The target, the chromosome partitioning protein ParB from Paenibacillus: MEQLLPERLQYTATEARIVADRGQIEDWIHLYLNSAGHNPKLSEGLKLRQRHWVGPILVDVDRLQRCHGPENEPDMEYYSSVDHWEHKVSRYEQMFRSGWDAPPPIVVHHQGRLSVRDGNRRTAALKRAGIRAYWVIIWDDDSVENILNFLRECY

The starting design, a 90-residue minibinder: MLKLEEIIDEITKDDPKLAKEVEEAAEAADESDRDPGEHLHELFKKHPEFKKQLKKLLKENGEKDIKKAQTEAFEAYMEKRGYGPYGKKR

The site combined two target loops, around His38 and Tyr79, with helical surfaces carrying His84, Lys88, Arg91, Arg121 and Arg122. The binder met it mainly with the loop between its second and third helices, the neighboring helical turns, its fifth helix and its tail. All structures and outcomes here are model predictions, untested by experiment.

Each step edited the best design so far, called the reference. Edits always refer to binder residues.

The first step was Ala29Ile, in the second helix, where alanine only grazed the target's Lys88. With this edit, recognition of the target was predicted to deteriorate. The model could not place the variant reliably, so its contacts were unknown. Isoleucine is bulkier and branches close to the backbone, which may have been awkward this near the interface loop.

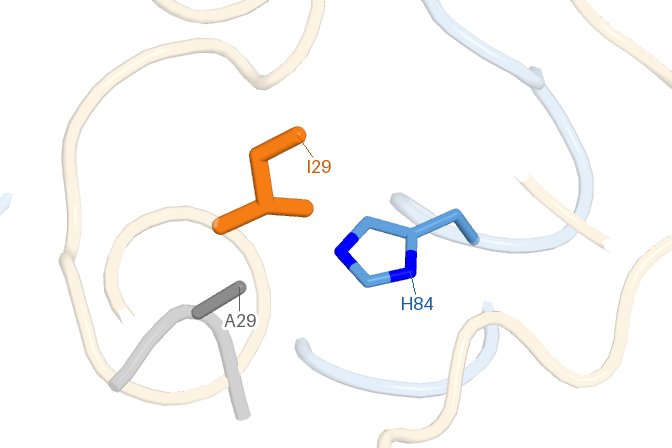
Ala29Ile near the target's His84, with the old side chain in gray, the new one in orange and target residues in blue. These views use one predicted model apiece and draw its polar contacts as dashes; a bond that most other predictions lack is treated as absent in the text.

Next came Asp33Ser/Glu38Met/Arg90Met. Asp33, in the interface loop, hydrogen-bonded to the backbone of the target's Asn120, Arg121 and Arg122 and formed a salt bridge with Arg122. Glu38 lay against target Tyr78 and made a backbone hydrogen bond with Glu77, while Arg90 sat beside the like-charged target Arg91. For this trio, predicted binding got far worse, and no dependable complex emerged. Asp33 was a natural suspect, since serine cannot replace a carboxylate nestled among backbone amides and arginines, but the three effects could not be separated.

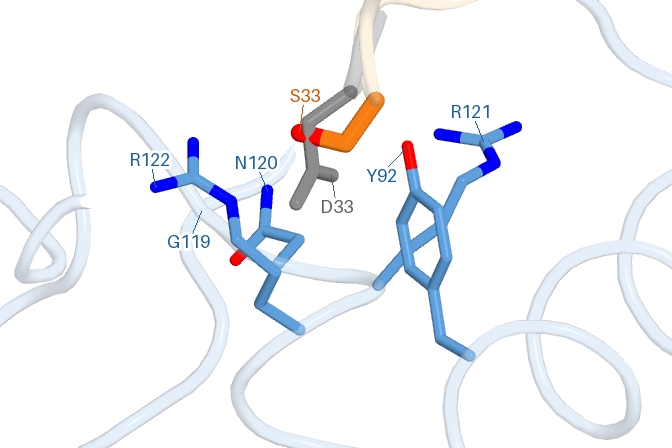
Asp33Ser, laid onto the earlier design's pose, with the target's Tyr92 and Gly119 through Arg122.

Arg34Tyr changed the next loop residue, which hydrogen-bonded to the backbone of the target's His38 and rested against Asn39. Judged against the reference, it conferred greatly diminished binding in the model, with no trustworthy placement. A stiff aromatic ring probably could not reproduce the reach and hydrogen bonding of arginine.

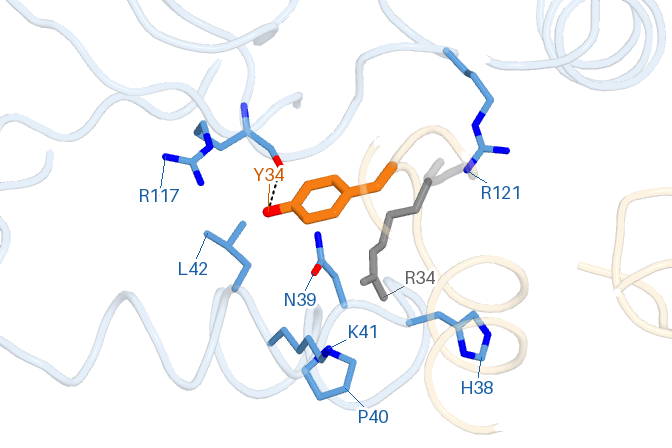
Arg34Tyr with the target's His38 through Leu42, Arg117 and Arg121.

Gln70Met/Glu72Leu/Glu79Asp altered the fifth helix. Gln70 and Glu72 had no lasting contact with the target, and Glu79 just brushed its His84. Per the model, the combination probably enhanced recognition, and it became the reference.

Leu72 now packed against target Tyr78 and Asp79 hydrogen-bonded to target His84, while Met70 stayed out of contact. Nearby, binder Thr71 gained a hydrogen bond to the Tyr78 backbone and binder Asp33 reached target Tyr92, although some other contacts lapsed. Leucine suits an aromatic neighbor, and the shorter acid may have met histidine more neatly, but the gain belonged to the set as a whole.

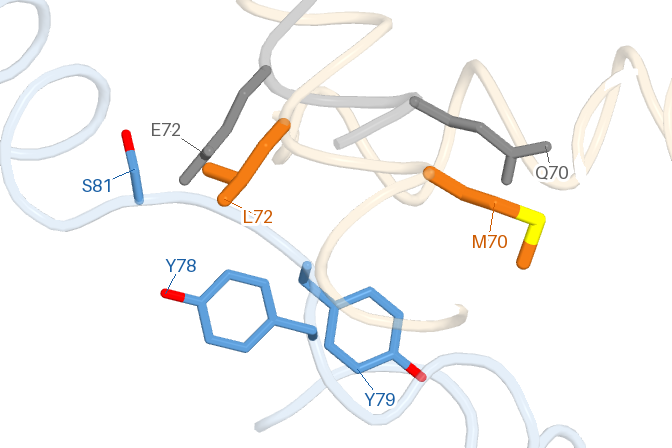
Glu72Leu and Gln70Met with the target's Tyr78, Tyr79 and Ser81.

The following step was Glu31Gln/Glu38Lys/Thr71Trp. Glu31 hydrogen-bonded to target His38, Glu38 leaned on target Tyr79, and Thr71 fitted against both target tyrosines, 78 and 79, while holding its backbone hydrogen bond. In this variant, the computed association was much weaker than in the reference, and the model found no convincing arrangement. Tryptophan may have overfilled the space by the tyrosines, or removing acids may have hurt at a site rich in basic residues.

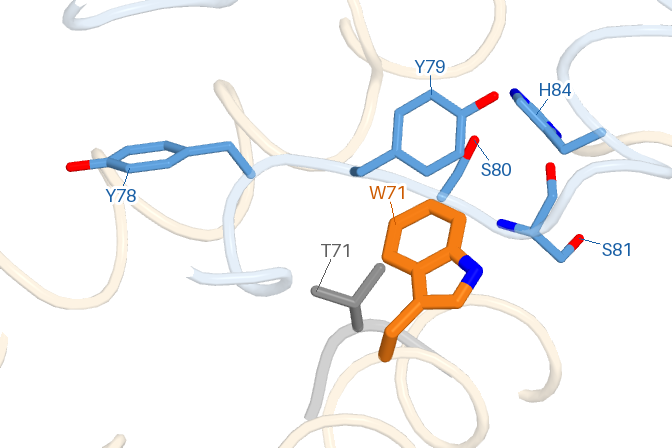
Thr71Trp with the target's Tyr78 through Ser81 and His84.

Ala28Leu/Ala29Val/Lys45Arg enlarged three helical side chains. Ala28 packed against target His38, Ala29 skimmed target Lys88, and Lys45 formed a salt bridge with target Glu73 while lying close to Lys41. With these edits, recognition was expected to deteriorate sharply, and the binder's position became uncertain. Arginine preserved the charge, so crowding at the two alanines seemed the likelier cause. That would fit the earlier isoleucine result, without proving it.

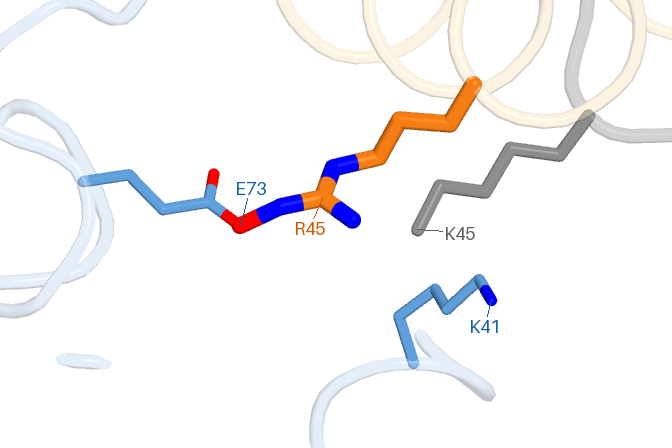
Lys45Arg with the target's Lys41 and Glu73.

Leu72Ser revisited the leucine resting on target Tyr78. Here, modelled binding got worse. Serine made no lasting contact, and the packing of binder Thr71 on Tyr78 and binder Glu38 on target Tyr79 disappeared too. This suggested that leucine helped hold the surrounding patch together, though it did not show how much of the earlier gain leucine had supplied.

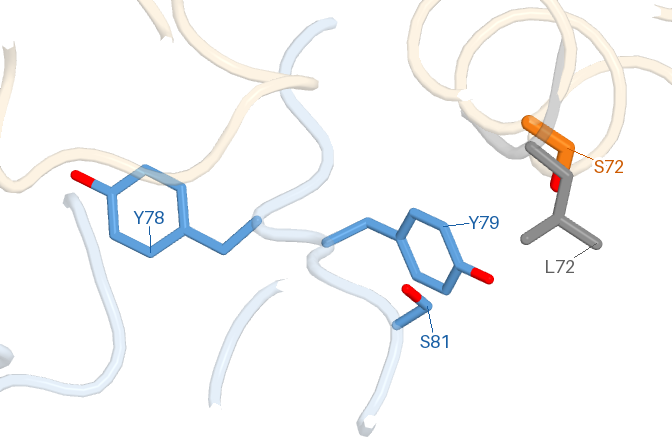
Leu72Ser with the target's Tyr78, Tyr79 and Ser81.

Glu42Lys reversed a charge in the third helix, where glutamate made only glancing contact with the target's Pro40 and Lys41. Relative to the reference, it conferred much poorer predicted binding. Lys42 found no steady partner, and despite a few new contacts elsewhere, binder Arg34 lost its hydrogen bonds to target His38 and Asn39, and binder Gly37 lost its backbone bond to target Tyr79. Repulsion from target Lys41 may have shifted the binder.

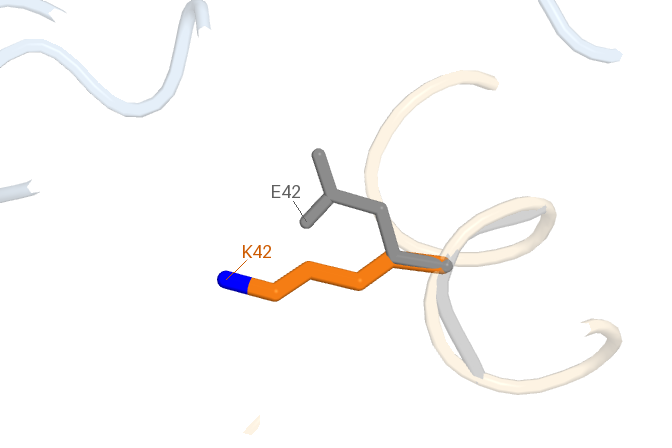
Glu42Lys, with the old binder laid onto the new pose and no target residue close enough to be drawn.

Glu42Gln took the same glutamate, at the fringe of target Pro40 and Lys41, and made it neutral. According to the model, this probably impaired recognition severely. Glutamine grazed the same residues, so the contacts did not explain the drop. Together with the lysine result, it suggested that the negative charge mattered, perhaps through attraction over a distance.

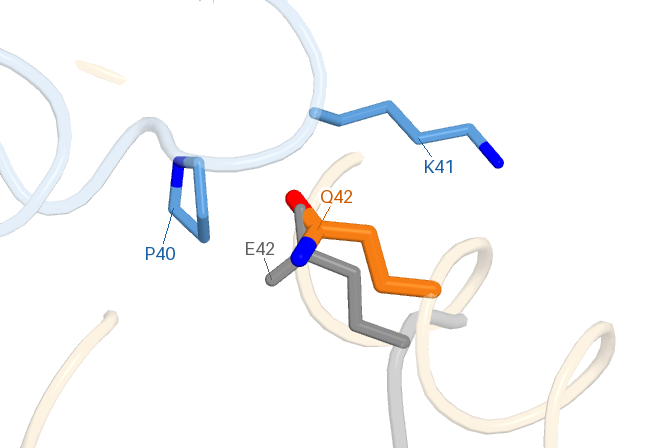
Glu42Gln with the target's Pro40 and Lys41.

Asp30Asn neutralized an acid in the second helix. Asp30 had a salt bridge with target Arg91, and its backbone hydrogen-bonded to both Arg91 and Lys88. In the Asp30Asn variant, the predicted interaction was stronger than in the reference, and the edit was carried forward.

Asn30 kept the bond to Lys88 but gave up both links to Arg91, while binder Ser32 recovered a backbone hydrogen bond to Lys88 that it had made in the starting design. Possibly the loop settled better without the salt bridge. An exposed ion pair can be worth little, since water already satisfies both partners.

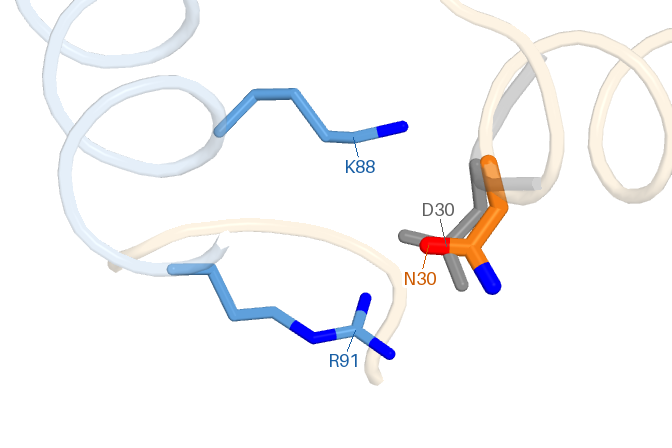
Asp30Asn with the target's Lys88 and Arg91.

Ser32Phe/Arg34Glu/Pro36Glu reworked the loop and the start of the third helix. Ser32 touched target His38 and Lys88, Arg34 hydrogen-bonded to target His38 and Asn39, and Pro36 sat against target Ser80. With all three replaced, recognition was forecast to deteriorate greatly, and no reliable complex was obtained. Added bulk, a reversed charge and the loss of proline's rigidity could each have disturbed this closely fitted segment.

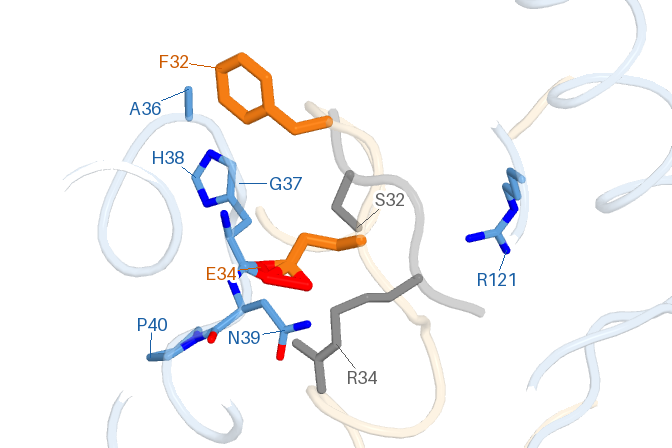
Arg34Glu and Ser32Phe with the target's Ala36 through Pro40 and Arg121.

Ala29Pro returned to the alanine at the edge of target Lys88. As for this edit, computed binding got far worse, leaving the binding mode unresolved. Proline lacks the amide hydrogen needed within a helix and may have distorted the approach to the loop. Like isoleucine and valine, it is also less comfortable in a helix than alanine.

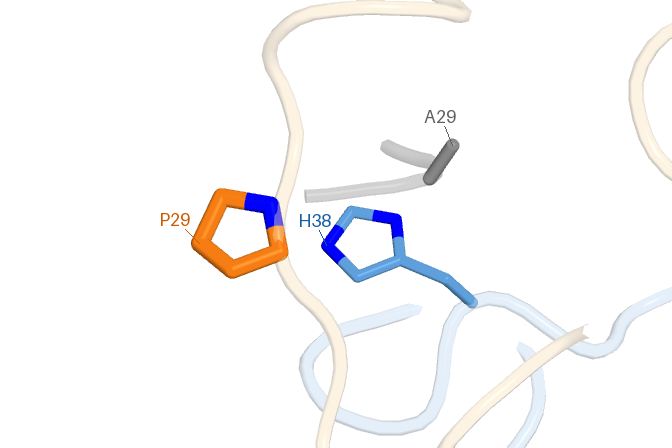
Ala29Pro, laid onto the earlier design's pose, with the target's His38.

Then came Arg34Tyr/Lys67Leu/Leu72Met. Arg34 still held target His38 and Asn39, Lys67 bonded to the backbone of target Pro74 and formed a salt bridge with Glu77, and Leu72 by now only brushed target Ser81. Against the reference, the set conferred far weaker modelled binding, with no credible docking. Arg34Tyr had already been very damaging alone and might account for this, so little could be learned about the other two edits.

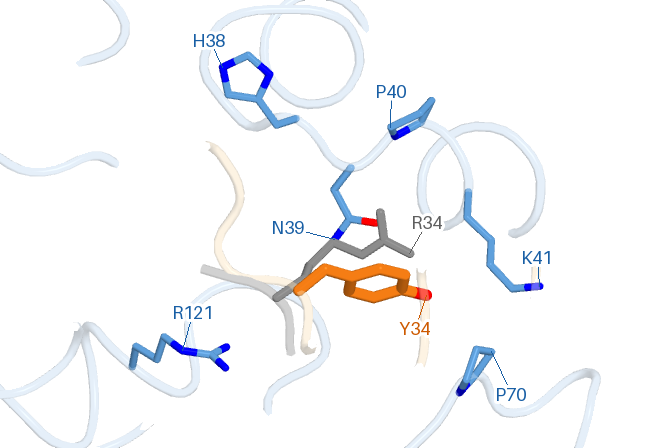
Arg34Tyr with the target's His38 through Lys41, Pro70 and Arg121.

Tyr86His changed the tail, where tyrosine now lay against target Asp83 and hydrogen-bonded to it. The model indicated that this probably enhanced recognition, and the variant became the reference. His86 kept both interactions, while binder His41 and Lys51 lost contacts with target Glu73 and Asp75, respectively. The contacts offered no clear explanation, though a compact ring that can carry some positive charge might suit a neighboring aspartate.

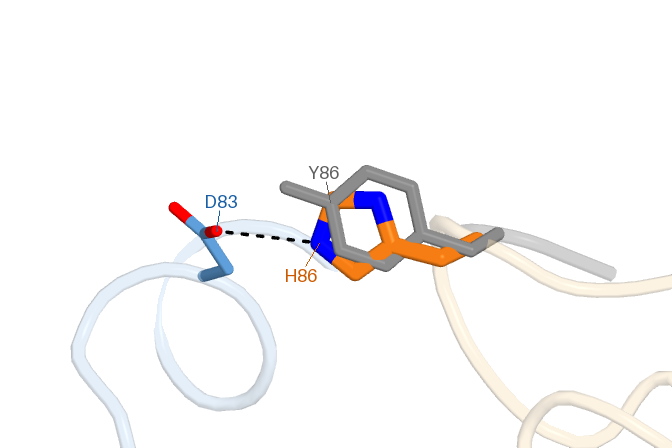
Tyr86His with the target's Asp83.

Glu42Asp shortened the acid that lightly touched target Lys41. In this variant, the predicted association was about as strong as in the reference, which stayed in place. Asp42 had no lasting target contact. Elsewhere, binder Glu75 gained a backbone hydrogen bond to target His84, and binder Asp33 lost touch with target Tyr92. With aspartate tolerated but glutamine and lysine costly, charge appeared to matter more here than reach.

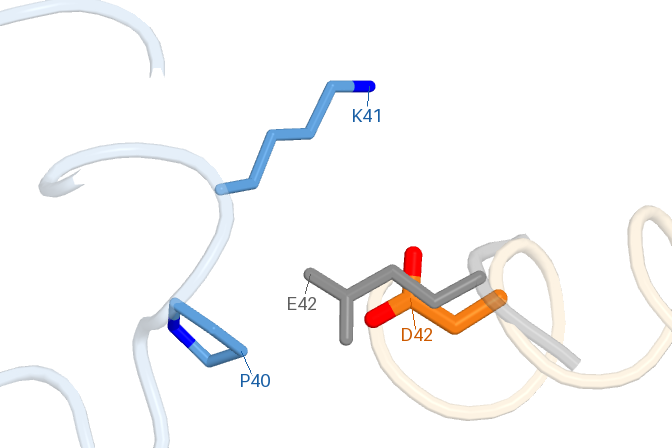
Glu42Asp with the target's Pro40 and Lys41.

Tyr83Arg replaced a tail residue that just skimmed target His84. With this edit, recognition was predicted to deteriorate. Arg83 gained a backbone hydrogen bond to target His87 but brought its positive charge close to target Arg91. Binder His86 lost its hold on target Asp83, and binder Met78 no longer packed against His84. Repulsion may have displaced the tail, costing more than the new bond supplied.

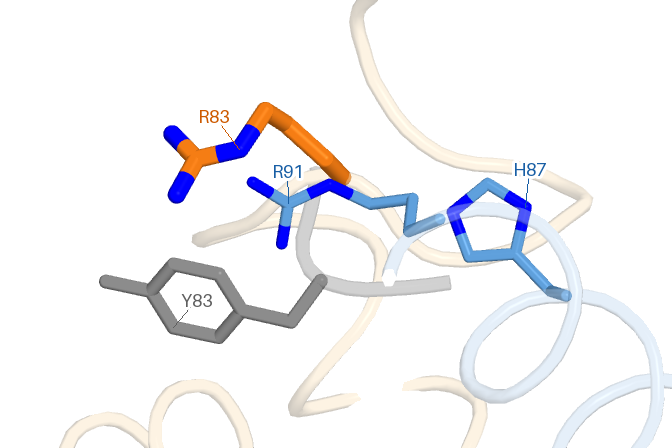
Tyr83Arg with the target's His87 and Arg91.

The best design overall was the one reached with Tyr86His, carrying Asp30Asn/Gln70Met/Glu72Leu/Glu79Asp/Tyr86His. Its interface was modelled with confidence, and its predicted binding was far better than at the start.

Its sequence: MLKLEEIIDEITKDDPKLAKEVEEAAEAANESDRDPGEHLHELFKKHPEFKKQLKKLLKENGEKDIKKAMTLAFEAYMDKRGYGPHGKKR

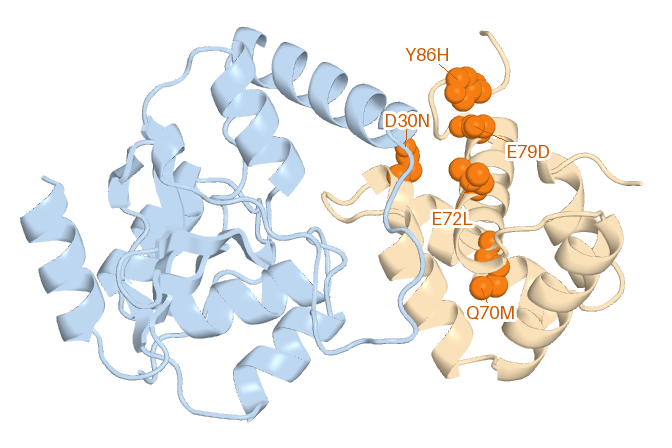
The whole final complex, with the target in pale blue, the binder in pale orange and side chains that differ from the start as orange spheres.

For this target, the predictions favored preserving the binder's central loop. Asp33 placed a carboxylate against target residues 120 to 122, Asp35 paired with target Arg121, Arg34 offered long-reaching hydrogen bond donors to target His38 and Asn39, and Gly37 bonded backbone to backbone with target Tyr79. Of these, only Arg34 was changed on its own. Beside the loop, the model preferred alanine at 29, neutral asparagine at 30 and an acid at 42.

Along the fifth helix, Thr71 fitted the target's paired tyrosines, leucine outperformed serine at 72, and Glu75 and Asp79 supplied hydrogen bonds to target Ser81 and His84, respectively. In the tail, histidine at 86 was favored opposite target Asp83.

The predictions argued against isoleucine or proline at 29, tyrosine at 34, losing the negative charge at 42, and arginine at 83 near target Arg91. Extra bulk at 28, 32 and 71 also looked risky, although those edits appeared only in combinations.